The starting design was a nanobody modelled against acetolactate synthase from Pseudomonadota, with all three CDR loops resting on the target's strands and neighboring loops.

Target: MSTLPSRPAASARPPTACFSVHAVAEPAVMPRVLEHFAKRGFVPTAWHSLVETATGELTIDLQVEGLDMELAQVIAASLRQIVSVETVLMSEKRVALTA

Starting nanobody: EVQLVESGGGVVQPGGSLRLSCAASGFTFSTLRMYWYRQAAGIERELIASIFRNGRPKYVKSVKGRFTISRDNSENTMYLQMNSLRAEDTGLYYCAKRERYYDDSSFPDVEVKYYWGQGTLVTVSS

Backbone model:
Amino acid sequence: MSTLPSRPAASARPPTACFSVHAVAEPAVMPRVLEHFAKRGFVPTAWHSLVETATGELTIDLQVEGLDMELAQVIAASLRQIVSVETVLMSEKRVALTA
Amino acid sequence: EVQLVESGGGVVQPGGSLRLSCAASGFTFSTLRMYWYRQAAGIERELIASIFRNGRPKYVKSVKGRFTISRDNSENTMYLQMNSLRAEDTGLYYCAKRERYYDDSSFPDVEVKYYWGQGTLVTVSS
């Protein structure tokens, strides 16, 4: 074998995408959000949801390992079209900043 | 520049009614949840009502059944109809919006910034 076959030199690992979704707390929201990942073959690698009963707000914080940022932005745009969804933040997971 | 301008406050007797307005500019009003808060003297601002972009309202217990929040997205205006007013409703009424964002110092926690109007005074007295 020549040298290393076509492997990229010590390049960055595939990124992890973080999403924070803020929506009306309605039963259909979480399945609709999840469907946008499932239809593209992704399983969120972390998922935490919380309902604030006083305000009726649903917050979904999720992560997807191996989701590149270009596709993550497409998914975020699709999530923003869900009527009950008010805010979608998306960012690449960062190395932890220790306090 | 985000601007929120409240109006419609005044002096009213117990049992009376007032309608407050919040004129909004400098952001896409129709896509955001909007809030009404109030502040009595010596007390922190308290949330009293909010309205989702689809018009679904939420109220705290102390005003539910007496106050009605609404919005007109074509006019970038939110309203608060206040009925059956009580002395305890006296205070400065603010409309608000929130902005959520990631900050490097607190990631992955979501930070919230509030935008407030200057407020409109409601006085309920006999």

Numbering runs sequentially along each chain rather than following an antibody scheme. CDR1 sat against target T55, E57 and E86. CDR2 reached target V24, E26 and the loops around T55 and V83, while CDR3 stretched from target E57 across H22 and L89 to R94. All structures and binding outcomes here came from computation, not experiment. Each variant was built from and compared with the running best, initially this design.

## Variant 1: Y102I

In CDR3, Y102 hydrogen-bonded to the backbone of target S20 and lay against L89, M90 and S91. All told, the Y102I variant was predicted to bind more weakly. It could not be placed reliably, but isoleucine lacks both ring and hydroxyl, and either loss could have mattered.

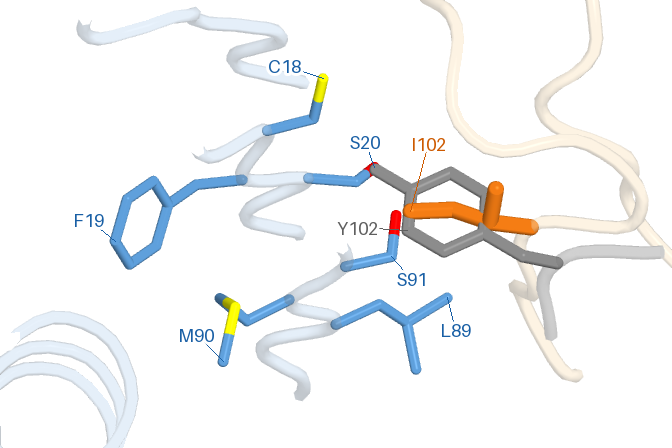
Y102I near target S20, L89, M90 and S91, with the old side chain gray, the new one orange and target residues blue. In every panel, a dashed line is a polar contact in that particular model; the text goes by what most predictions agree on, which may be fewer bonds.

## Variant 2: Y102E

Glutamate replaced the same tyrosine beside target S20 and L89. With Y102E introduced, predicted affinity fell. The pose was uncertain, though a charged glutamate would probably be a poor substitute for a ring lying across these strands.

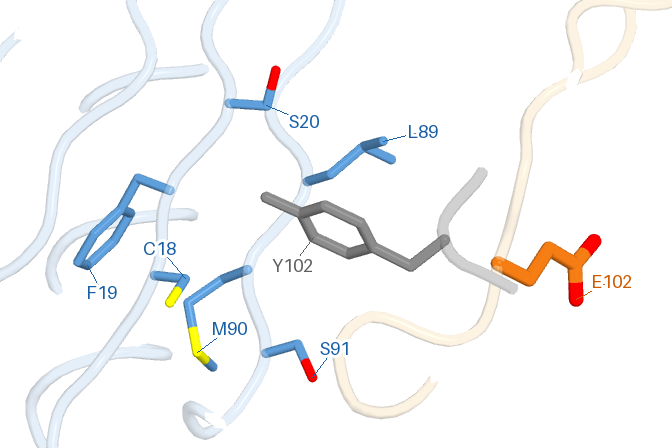
Y102E overlaid on the earlier pose, near target S20 and L89.

## Variant 3: R53W

R53 in CDR2 hydrogen-bonded to the target backbone at I82, V83 and V85. At a glance, R53W seemed to hurt modelled binding. No dependable structure emerged, but tryptophan probably could not reproduce arginine's fan of hydrogen-bond donors.

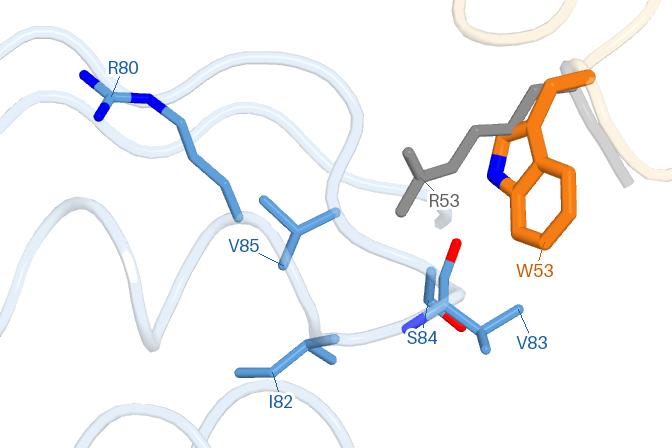
R53W overlaid on the earlier pose, near target I82, V83 and V85.

## Variant 4: F107P

F107 in CDR3 rested against target C18, K93 and R94. For F107P, the model expected binding to fall. The new contacts were unresolved; proline may have both shrunk the contact surface and bent the loop.

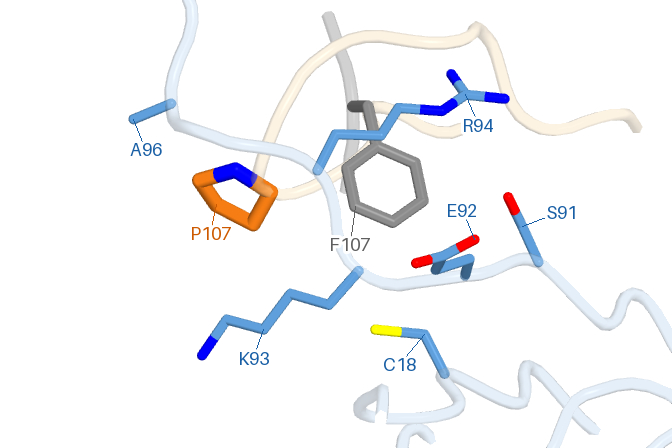
F107P overlaid on the earlier pose, near target C18, K93 and R94.

## Variant 5: Y102D

Aspartate took the place of the tyrosine spanning target S20 and L89 through S91. Y102D was likely a setback for predicted binding. Its placement was unclear, but so short a side chain probably could not span those strands.

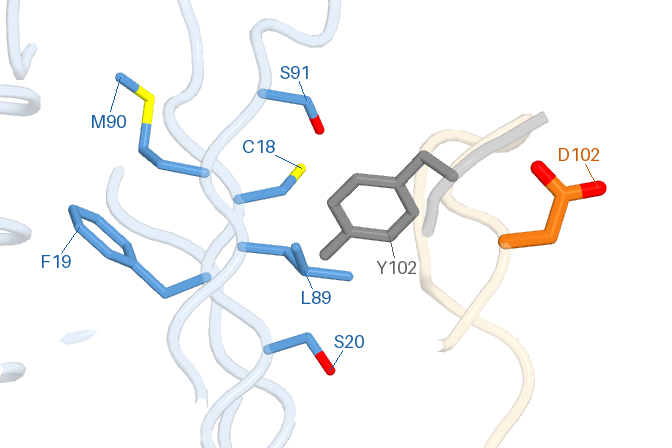
Y102D near target S20, L89 and S91.

## Variant 6: D104F

D104 in CDR3 formed a salt bridge with target R94. Overall, the D104F variant bound more weakly in the model. It gave no trustworthy pose, though losing the charge pair is the simplest explanation.

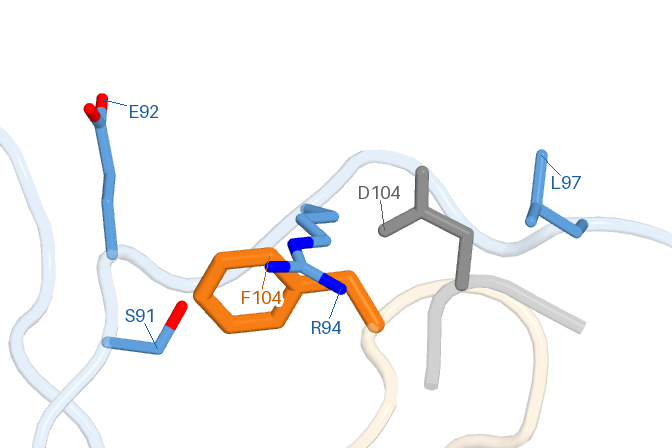
D104F overlaid on the earlier pose, near target E92 and R94.

## Variant 7: F52V

F52 in CDR2 leaned on target V24. With F52V in place, computed affinity dropped. The geometry remained uncertain, but valine, although hydrophobic, may have been too short to maintain that contact.

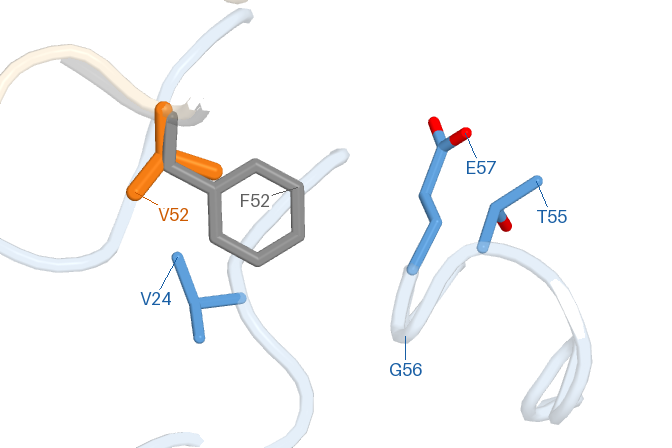
F52V overlaid on the earlier pose, near target V24 and E57.

## Variant 8: R98Y

R98 in CDR3 paired with the negative charge of target E57. On a quick read of the prediction, R98Y seemed to hurt binding. No reliable arrangement was found, and a neutral tyrosine presumably forfeited the salt bridge.

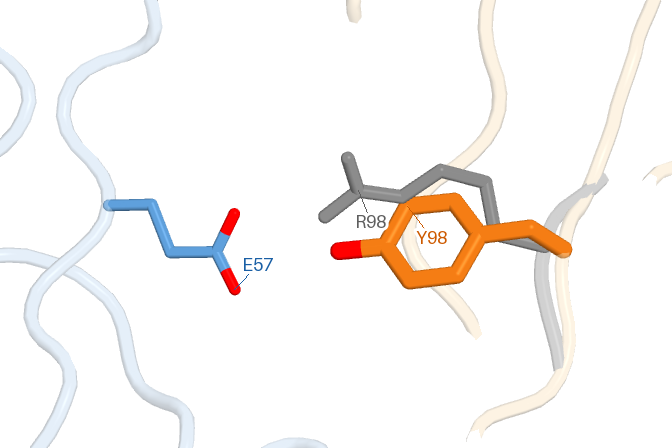
R98Y overlaid on the earlier pose, near target E57.

## Variant 9: Y102L

This swap put leucine where tyrosine had met target S20, L89, M90 and S91. For Y102L, binding was expected to weaken. The pose was again unsettled. Since both aliphatic and acidic replacements fell short, the site probably favored tyrosine's flat ring, its hydroxyl or both.

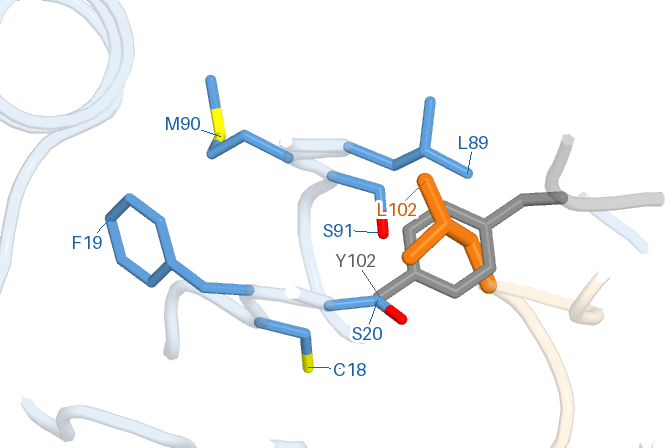
Y102L near target S20, L89 and M90.

## Variant 10: Y101D

Next door in CDR3, Y101 only grazed target L89. Y101D was likely a step backward in computed affinity. The variant had no dependable pose, and so faint an original contact does not explain the loss.

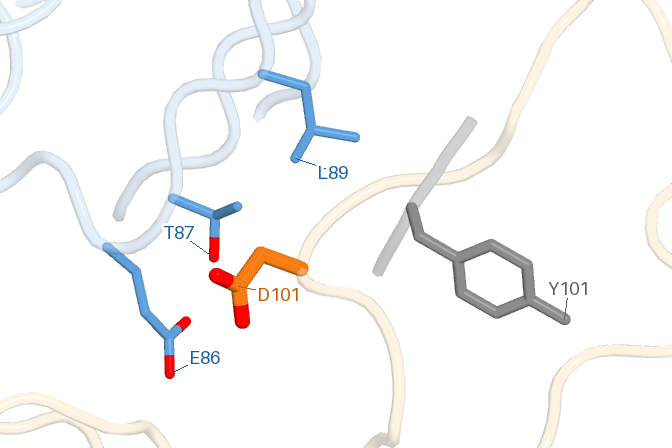
Y101D overlaid on the earlier pose, near target E86, T87 and L89.

## Variant 11: V110L

V110 in CDR3 sat against target L89. On balance, the V110L variant was predicted to bind less well. Its contacts could not be established, but the longer side chain may have crowded a snug fit.

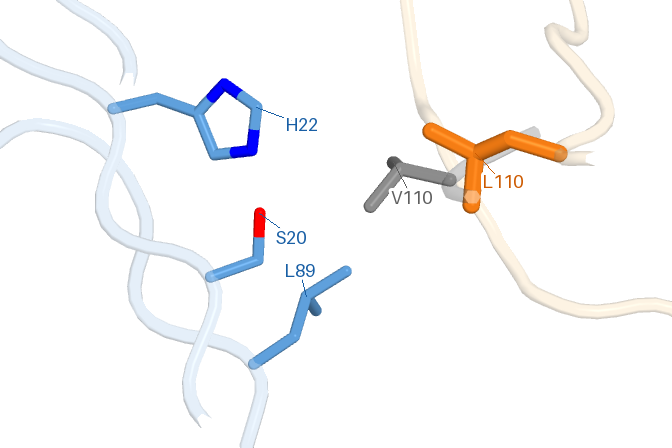
V110L overlaid on the earlier pose, near target H22 and L89.

## Variant 12: K58F

K58 in CDR2 lay along target loop residues T55 and G56. With K58F introduced, predicted affinity rose, and this variant replaced the start as the running best.

F58 kept those contacts and added target A54. Elsewhere, binder F52 reached target V85, while binder R33 lost hydrogen bonds to target T55 and E86. A flat ring probably covered this stretch of small, uncharged residues better than a flexible lysine.

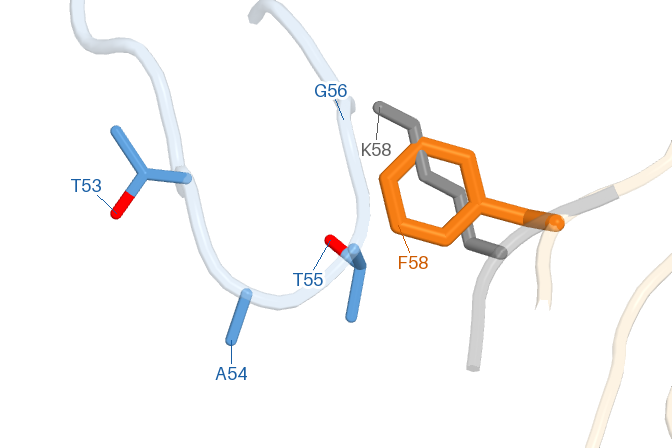
K58F near target A54, T55 and G56.

## Variant 13: R33F

In the running best, R33 of CDR1 formed salt bridges with target E57 and E86. At first look, R33F seemed to help modelled binding, and it was carried forward with K58F.

F33 nestled against target H22, A23, V24, E57 and E86, and its backbone hydrogen-bonded to E86. Binder L32 and Y35 gained contact with target E86 and E57, respectively, while binder R100 lost its salt bridges to both. Filling this partly hydrophobic patch apparently outweighed the lost charge pairs.

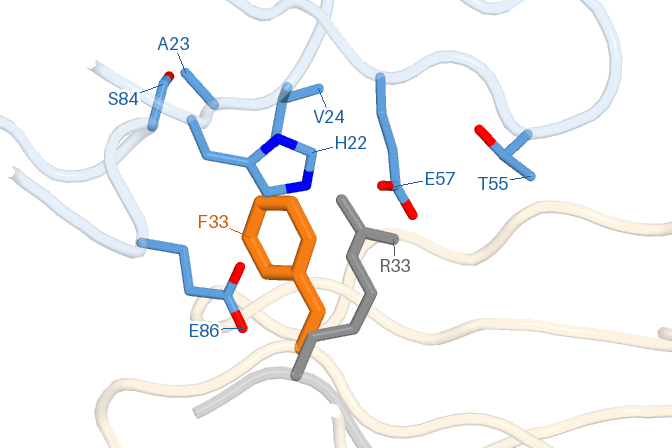
R33F near target H22, A23, V24, E57 and E86.

## Variant 14: L32R

L32 in CDR1 now rested on target E86. For L32R, the model expected binding to rise sharply, and the swap joined K58F/R33F in the running best.

R32 stayed against target E86 and hydrogen-bonded to its backbone and to T87. Binder N54 also gained a hydrogen bond to target E26. Arginine probably suited this polar spot because its stem preserved the packing while its tip supplied donors that leucine lacks.

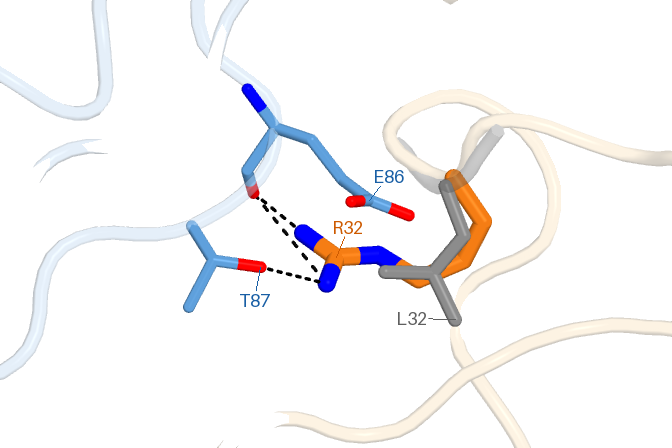
L32R near target E86 and T87.

## Variant 15: F58L

Binder F58 covered target A54 and T55. F58L was likely a major setback for predicted binding. No reliable pose accompanied it, but with both lysine and leucine trailing phenylalanine, the broad ring appeared to matter more than simply removing a charge.

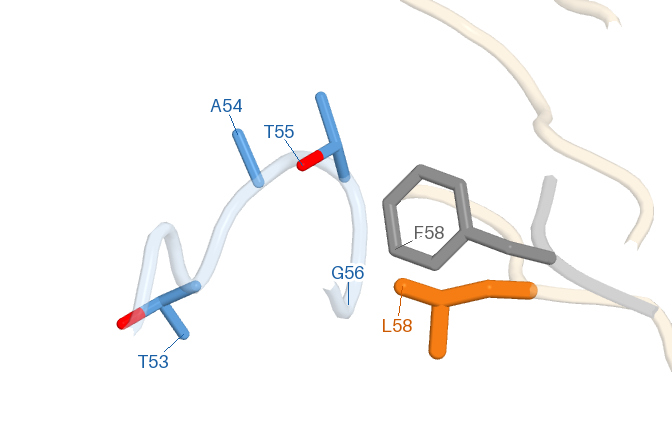
F58L near target A54 and T55.

## Variant 16: F52N

Binder F52 pressed against target V24 and E57. All told, the F52N variant was predicted to bind far more weakly. N52 merely brushed target V83, and binder R32 lost its hold on target E86 and T87. Taken with the valine result, this suggested that a large hydrophobic group here helped seat the neighboring loop too.

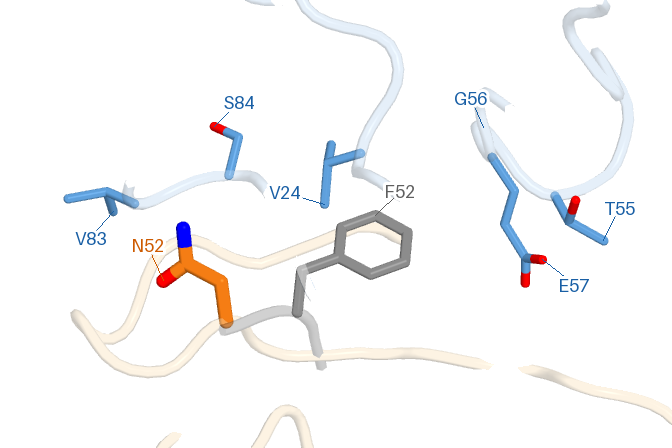
F52N near target V24, E57 and V83.

## Variant 17: F33H

Binder F33 touched target H22, A23, V24, E57 and E86. With F33H introduced, computed affinity fell steeply.

H33 retained only the contact with target E57 and its backbone hydrogen bond to E86, and binder R32 lost its hydrogen bonds. New contacts elsewhere, including a salt bridge from binder R98 to target E52, did not compensate. Histidine was probably too small and polar for the patch.

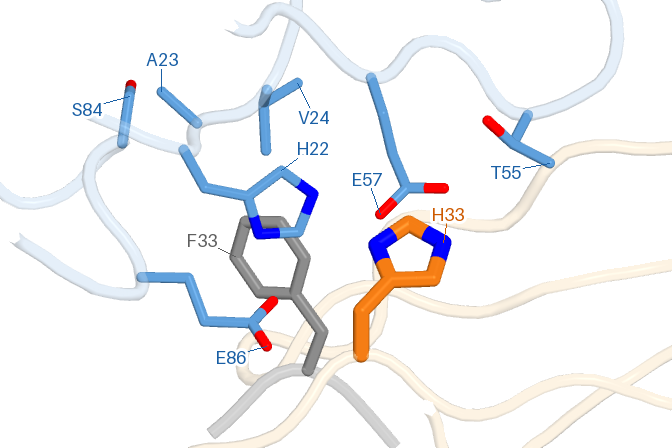
F33H near target H22, V24, E57 and E86.

## Variant 18: R32H

Binder R32 hydrogen-bonded to target T87 and the backbone of E86. In brief, R32H seemed to hurt predicted binding badly. H32 scarcely reached target E86, while binder N54 and R56 lost contacts around target E26 and V83. Like leucine, histidine probably lacked the necessary combination of length and donors.

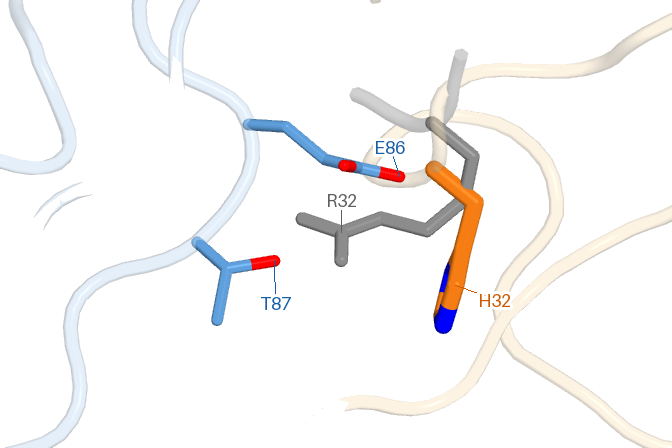
R32H near target E86 and T87.

## Variant 19: F33Y

This swap added a hydroxyl to the ring lying against target H22, A23, V24, E57 and E86. For F33Y, the model expected a large drop in binding.

Y33 lost target A23 and V24, and binder R32 came away from target E86 and T87, although binder F52 and R53 gained contacts nearby. The hydroxyl may have found no room, shifting the ring and CDR1 with it.

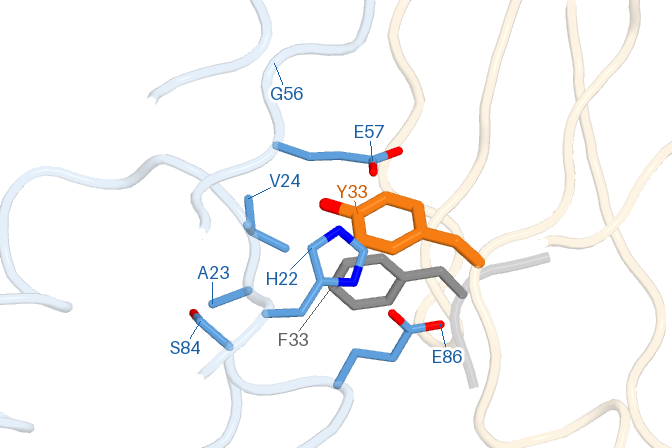
F33Y near target H22, A23, V24 and E86.

## What this target wants

The best design overall was L32R/R33F/K58F, which had a confidently modelled interface and was predicted to bind far better than the start.

Final nanobody: EVQLVESGGGVVQPGGSLRLSCAASGFTFSTRFMYWYRQAAGIERELIASIFRNGRPFYVKSVKGRFTISRDNSENTMYLQMNSLRAEDTGLYYCAKRERYYDDSSFPDVEVKYYWGQGTLVTVSS

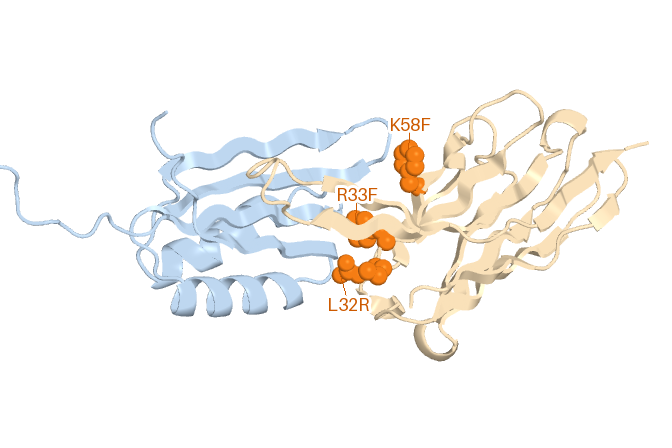
The final complex, with the target pale blue, the binder pale orange and the L32R/R33F/K58F side chains as orange spheres.

The predictions favored phenylalanine at binder positions 33 and 52, around target V24, and at binder position 58, over target A54 and T55. They favored long hydrogen-bond donors facing the target backbone, with binder R32 at target E86 and binder R53 around target I82 and V85. In CDR3, they favored keeping Y102 and F107 on the strands, a compact V110 against target L89, and the charges of binder R98 and D104 opposite target E57 and R94. Binder Y101 also fared better than aspartate despite its slight contact.

By the same predictions, the swaps to avoid were those that shrank the aromatic residues, removed the charge at binder position 98 or 104, or traded the backbone-binding arginines for rings. Binder position 33 was especially selective: despite the target's nearby glutamates, a plain hydrophobic ring was preferred over arginine, histidine and even tyrosine.